Tuning a minibinder against tubulin-specific chaperone A

The surface this binder covers lies along two helical stretches of tubulin-specific chaperone A from Lactococcus. Leucines and phenylalanines give it a hydrophobic character, with glutamates, arginines and lysines among them. The 64-residue minibinder meets it with two helices and the loop between them.

Target sequence: MADKLRQRALLEENYYDDKRKYQRQKEAILEKENAFKRERSRLMENVYSLIPQSSHELQVLDDKMYQLNEAFLSETKRATRLLEDEVRALNSSFNTALNNLK

Starting binder: MTKSELVLLIVRDIKKNRNLIIKNSKSWNVLNELVDMALGTVKEEDEEEYKKVKKEAEKILESN

This is the structural model for those sequences.
């Protein structure tokens, strides 16, 4: 009886610790995305000031900046999905562990 | 601001952007292409200045 109560308390403590870790990772992804948007805007300003007003070179630069943005968003979306998968697995494992203590 | 100073500012901005992404990803490779483009603008005007700026740019990009 007392051993099962202790085991349940440990399971819950570990679960909520893991949930906080995943929440911090989610917040870090958002922070990186916001930082990327700011740093990308600064980069754009400086690179555009380097290039003469030429439609061809501006088109090449626009394409590179578009590729950069799309690649970053794709990488961020993938990281978010992997994190969501881990949280779902954590929730499933926790529920199974609680049921096994019954 | 001189062209060389602007190019090194751009390299520092690219270093900051590279710190936000996965090494050798598509985003990483695009940022490296931008470094080459920026250094090229110096090379077109002054080959000796390009060599100096490129060396400093590599130092910036290799710093962790």
């Amino acid at each position: 009886m007392a051993d099962k109560l202790r085991q349940r308390a440990l399971l819950e403590e570990n679960y909520y610790d893991d949930k906080r870790k995943y929440q911090r990772q989610k917040e870090a992804i958002l922070e990186k995305e916001n930082a990327f948007k700011r740093e990308r805007s600064r980069l754009m300003e400086n690179v555009y000031s380097l290039i003469p007003q030429s439609s061809h070179e501006l088109q090449v630069l626009d394409d590179k900046m578009y590729q950069l943005n799309e690649a970053f968003l794709s990488e961020t979306k993938r990281a978010t999905r992997l994190l969501e998968d881990e949280v779902r697995a954590l929730n499933s494992s926790f529920n199974t562990a609680l049921n096994n203590l019954k | 601001m001189t062209k060389s100073e602007l190019v090194l500012l751009i390299v520092r901005d690219i270093k900051k952007n590279r710190n936000l992404i996965i090494k050798n990803s598509k985003s990483w490779n695009v940022l490296n292409e931008l470094v080459d483009m920026a250094l090229g603008t110096v090379k077109e005007e002054d080959e000796e200045e390009y060599k100096k700026v490129k060396k400093e740019a590599e130092k910036i990009l290799e710093s962790n």

Every structure and effect described here is a prediction, and none rests on a binding measurement. Each step makes one substitution in the running best, the top design so far, and is judged against it.

1. What does N17L do in the binder's first helix? Predicted affinity rises sharply, and this variant becomes the running best. Asn17 rests against the target's Glu39, whereas leucine keeps that contact and also reaches Phe36, Arg40 and Leu43. The likely reason for the gain is that a nonpolar side chain of similar size suits the phenylalanine, the leucine and the carbon stems of the charged residues better than an amide does.

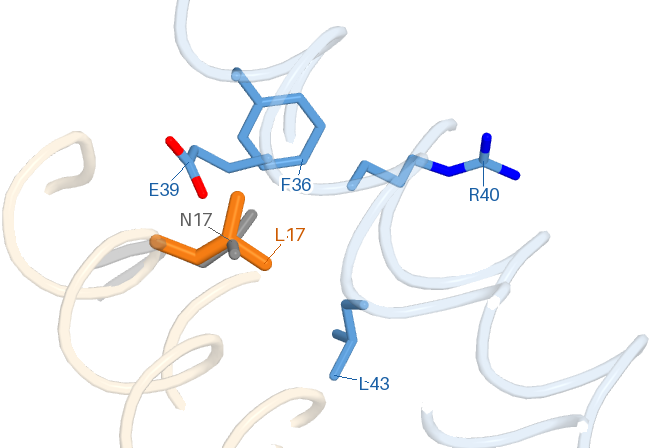
N17L, with the old side chain in gray, the new one in orange, and target residues Phe36, Glu39, Arg40 and Leu43 in blue. Only one of the repeated predictions is pictured each time, with dashes for its possible hydrogen bonds; a bond that most other predictions lack is treated as absent in the text.

2. How does K16R, one position earlier, fare? Predicted affinity holds about level, so Lys16 stays. The lysine lies against the target's Glu39, close to the like charge of Arg42. Arginine adds a salt bridge to Glu39 but still has Arg42 nearby, and the binder's Leu9 loses touch with the target's Asn46. Gain and loss may simply cancel.

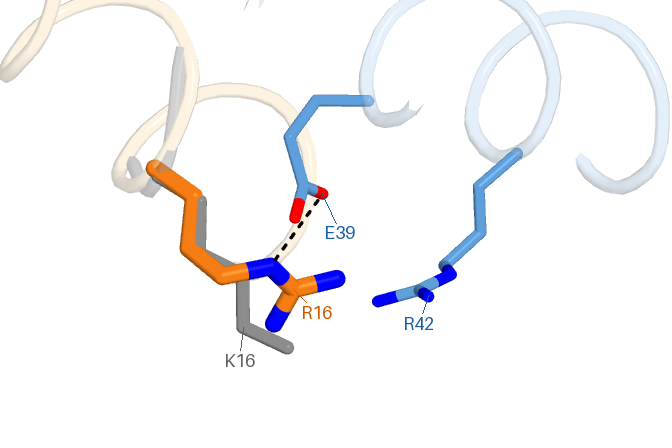
K16R beside the target's Glu39 and Arg42.

3. What happens when L17W puts tryptophan in the first helix? It is expected to hurt badly, and Leu17 is kept. Tryptophan still meets the target's Phe36, Glu39 and Arg40 but gives up Leu43. Further along, the binder's Lys3 and Leu9 come away from the target, although Asp13 and Leu34 pick up contacts. The double ring is probably too bulky to settle where leucine sits.

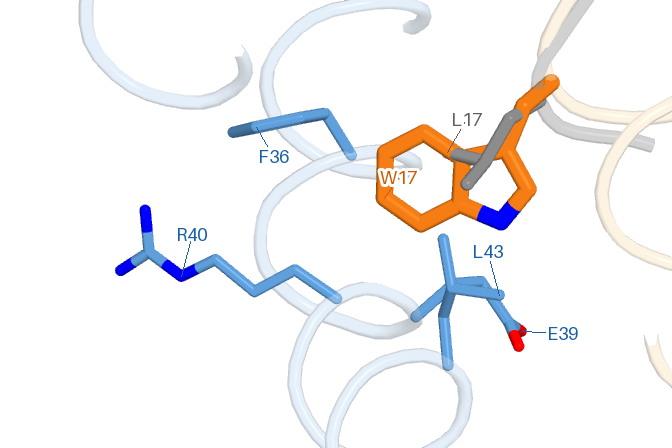
L17W among the target's Phe36, Glu39, Arg40 and Leu43.

4. Does A38V, in the second helix, make a difference? It is predicted to be harmless but no real help, and is not carried forward. Ala38 only grazes the target's Leu50, while valine sits firmly against it. The binder's Thr41 loses its own contact with Leu50, however, so the larger side chain may just take over a neighbor's job.

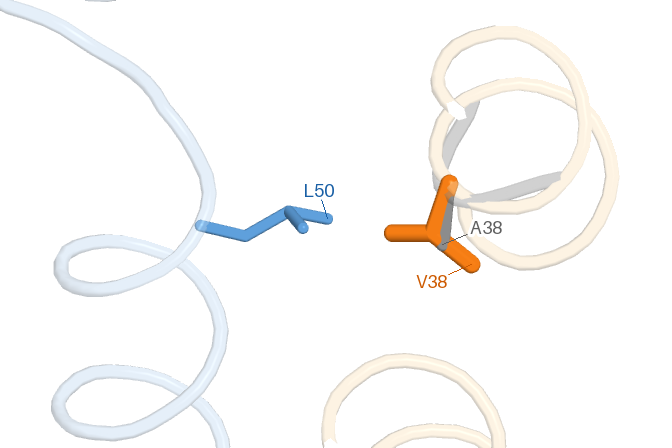
A38V next to the target's Leu50.

5. What comes of L6F, early in the first helix? Predicted affinity is about the same, and Leu6 remains. Leucine touches the target's Asn46, Ser49 and Leu50; phenylalanine keeps Asn46 and Leu50, and some packing is lost elsewhere. The site appears to have room for a ring without rewarding it.

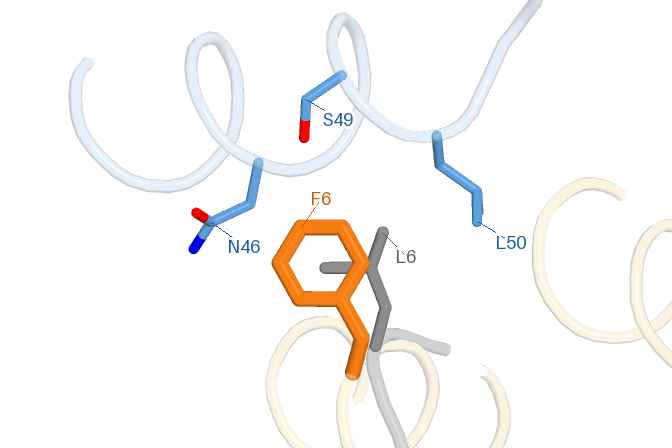
L6F with the target's Asn46, Ser49 and Leu50.

6. How does phenylalanine compare with leucine in L17F? It is predicted to be harmful, so the running best stands. The ring keeps leucine's partners on the target, Phe36, Glu39, Arg40 and Leu43, and extends to Leu68, while the binder's Asp13 loses contact with Leu43. Reaching further need not mean fitting better: a rigid ring may crowd a spot that leucine fills comfortably.

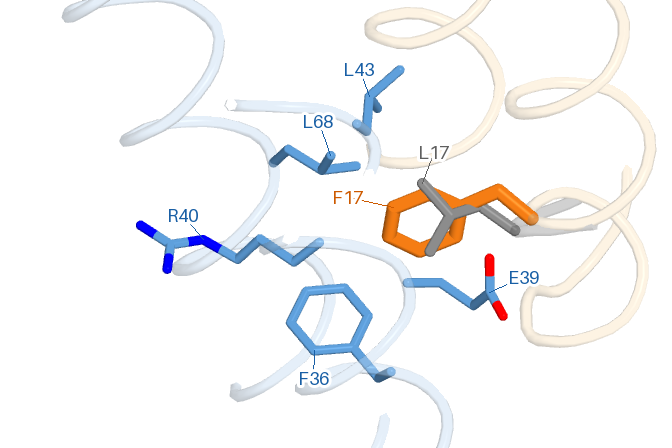
L17F among the target's Phe36, Glu39, Arg40, Leu43 and Leu68.

7. What is the effect of S27A, near the start of the second helix? It is expected to help, and joins Leu17 in the running best. Ser27 hydrogen-bonds to the target's Glu75 and the backbone of Phe72. Alanine drops those bonds and only brushes Leu68, Ala71, Phe72 and Glu75. Meanwhile the binder's Leu20, Ile22 and Met37 gain contacts with the target's Lys32, Glu75 and Glu57, respectively. Perhaps the serine's bonds do not repay the cost of taking a hydroxyl out of water, or alanine lets its neighbors settle closer.

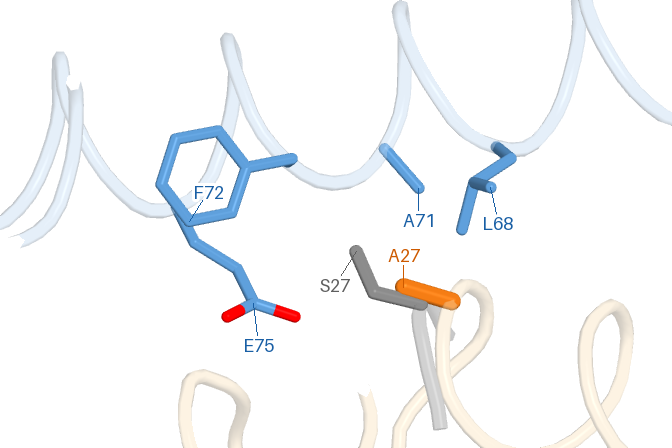
S27A facing the target's Leu68, Ala71, Phe72 and Glu75.

8. Does N19K, late in the first helix, change anything? Predicted affinity hardly moves, and Asn19 is retained. Neither asparagine nor lysine makes a lasting contact with the target, which probably explains why the added charge matters so little.

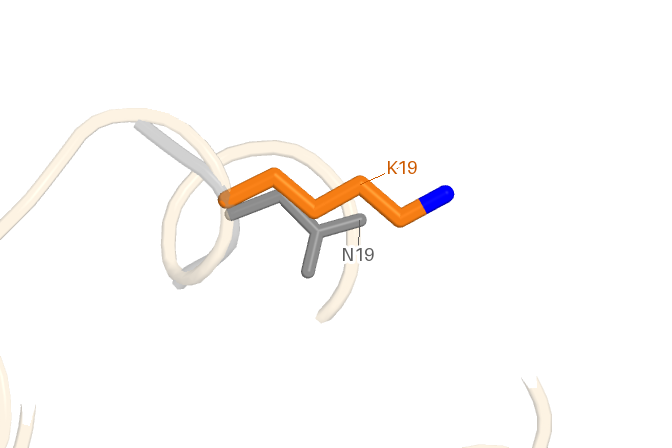
N19K, with no target residue near enough to be drawn.

9. What does L17F do now that the binder carries Ala27? Predicted affinity falls steeply, and leucine stays. Phenylalanine again adds the target's Leu68 to the partners leucine has. This time the binder's Leu9, Asp13 and Lys16 lose their packing against the target's Asn46, Leu43 and Glu39, respectively. The pattern suggests that making room for the ring disturbs a long stretch of the first helix.

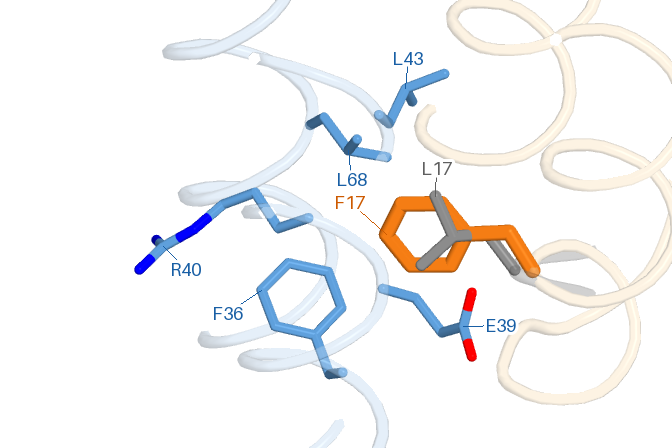
L17F in the Ala27 design, with the target's Phe36, Glu39, Arg40, Leu43 and Leu68.

10. How does the charge reversal E44K play out in the second helix? It is predicted to be neutral and is left behind. The binder's Glu44 sits near the target's similarly charged Glu57, and lysine turns that pairing into a salt bridge. The binder's Met37 loses its contact with Glu57, though. That loss may offset the bridge, and ion pairs exposed to water are often worth little anyway.

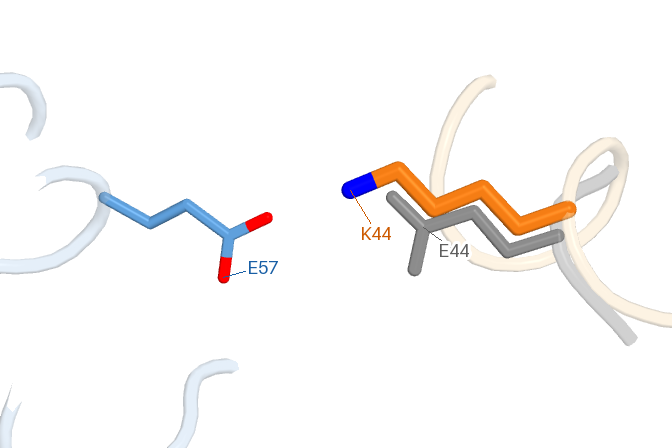
E44K near the target's Glu57.

11. What if L6H places a polar ring in the first helix? Predicted affinity stays roughly where it is, and Leu6 is kept. In the running best, leucine lies against the target's Asn46 and Leu50. Histidine hydrogen-bonds to Ser49 and the backbone of Asn46 while touching Ser49 and Leu50. This partly polar patch seems to accept hydrogen bonding and hydrophobic packing about equally.

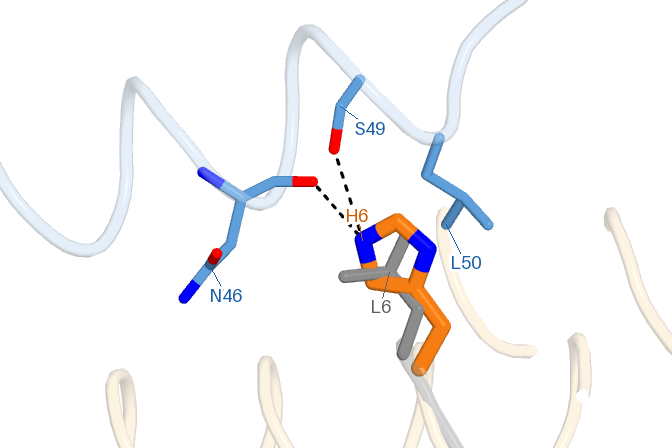
L6H with the target's Asn46, Ser49 and Leu50.

12. Where does V7W, at the next position, lead? It is predicted to be very harmful, so Val7 remains. Both side chains contact the target's Leu50, and tryptophan finds no new partner for its bulk. The binder's Leu9 and Met37 also part from the target's Asn46 and Glu57. Crowding is plausible, but the contacts alone do not explain so large a drop.

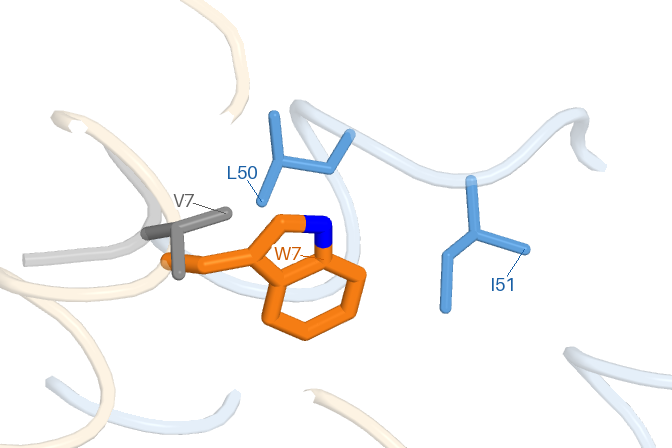
V7W beside the target's Leu50 and Ile51.

13. How does the second helix respond to V30E? The substitution is expected to hurt and is not kept. Val30 nestles against the target's Lys64 and Leu68. Glutamate forms a salt bridge with Lys64 and touches Gln67, but lets go of Leu68. Even with new hydrogen bonds from the binder's Ile22 and Lys26, the polar gains apparently fail to replace the hydrophobic packing.

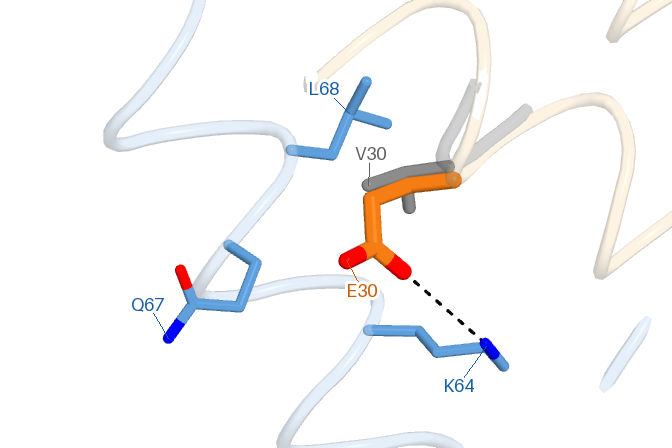
V30E with the target's Lys64, Gln67 and Leu68.

14. What follows from I10F, in the middle of the first helix? Predicted affinity falls, and Ile10 stays. Isoleucine contacts the target's Asn46, Val47 and Leu50, while phenylalanine trades Asn46 for Leu43. The binder's Lys3 and Val7 also lose the target's Leu50, and Leu6 loses Asn46, as though the ring props the start of the helix away from the surface.

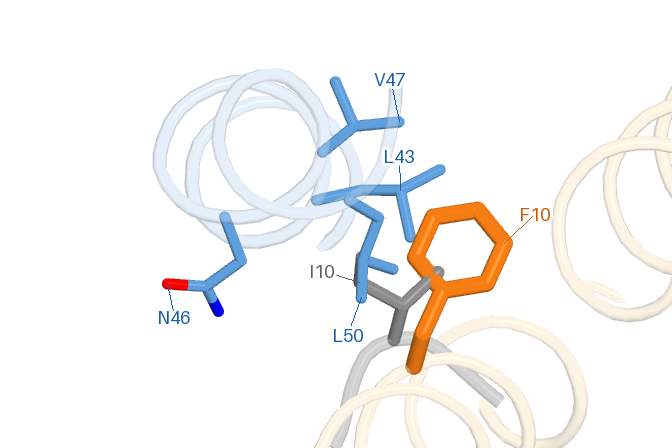
I10F among the target's Leu43, Asn46, Val47 and Leu50.

15. What does I21V do in the binder's connecting loop? It is predicted to be helpful and enters the running best. Ile21 presses on the target's Phe36 and Phe72, whereas valine, one carbon smaller, only skims those rings and Glu75. Next door, the backbone of the binder's Ile22 gains a hydrogen bond to Glu75. The smaller side chain may let the loop sit more comfortably.

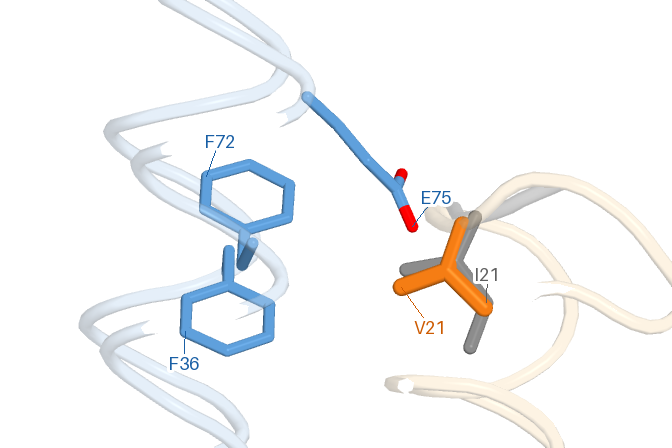
I21V facing the target's Phe36, Phe72 and Glu75.

16. How does I10V, the same exchange in the first helix, turn out? Predicted affinity is essentially unchanged, so the running best keeps Ile10. Valine holds on to the target's Asn46 and Val47 but no longer reaches Leu50, which also loses the binder's Lys3 and Thr41. Taken with I10F, this suggests that the position tolerates trimming better than added bulk.

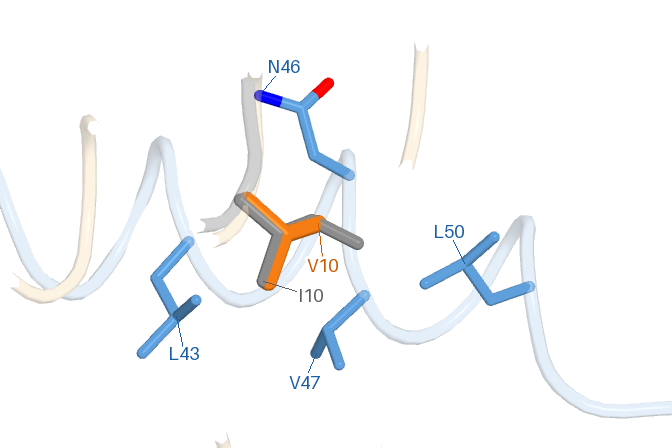
I10V among the target's Leu43, Asn46, Val47 and Leu50.

The best design overall carries N17L, S27A and I21V. Its predicted affinity is far above that of the start, and its interface is modelled with confidence.

Final binder: MTKSELVLLIVRDIKKLRNLVIKNSKAWNVLNELVDMALGTVKEEDEEEYKKVKKEAEKILESN

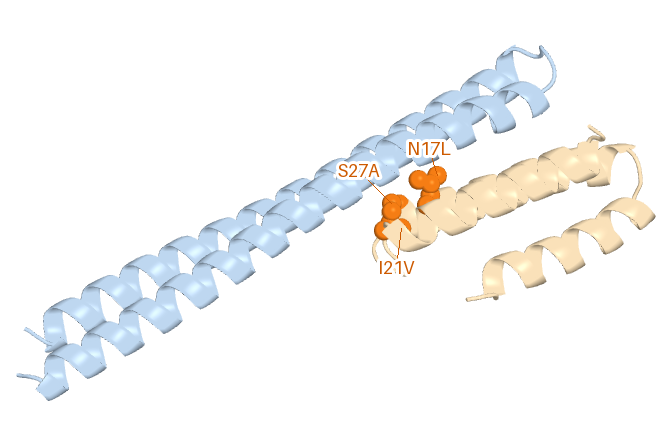
The whole final complex, with the target in pale blue, the binder in pale orange and the side chains that differ from the start as orange spheres.

So what does this target want from a binder? The predictions favor medium-sized aliphatic side chains along its hydrophobic surface. The clearest case is leucine at binder position 17, against the target's Phe36 and Leu43. The binder's Val7 and Ile10 cover the area around the target's Leu50, with valine also acceptable at position 10, and its Val30 covers the target's Leu68. The binder's Ile14, Leu20, Leu31, Leu34 and Met37 extend the modelled packing, while Asp13 and Glu33 make polar links to the target's Asn46 and Lys64, though none of these is varied here.

Near the target's Phe72 and Glu75, the predictions favor smaller nonpolar residues: valine at binder position 21 and alanine at 27. They are largely indifferent to the substitutions tried at 6, 19 and 38, and to new salt bridges from 16 or 44. They argue against aromatic bulk at binder positions 7, 10 and 17, and against trading the hydrophobic contact at 30 for a negative charge.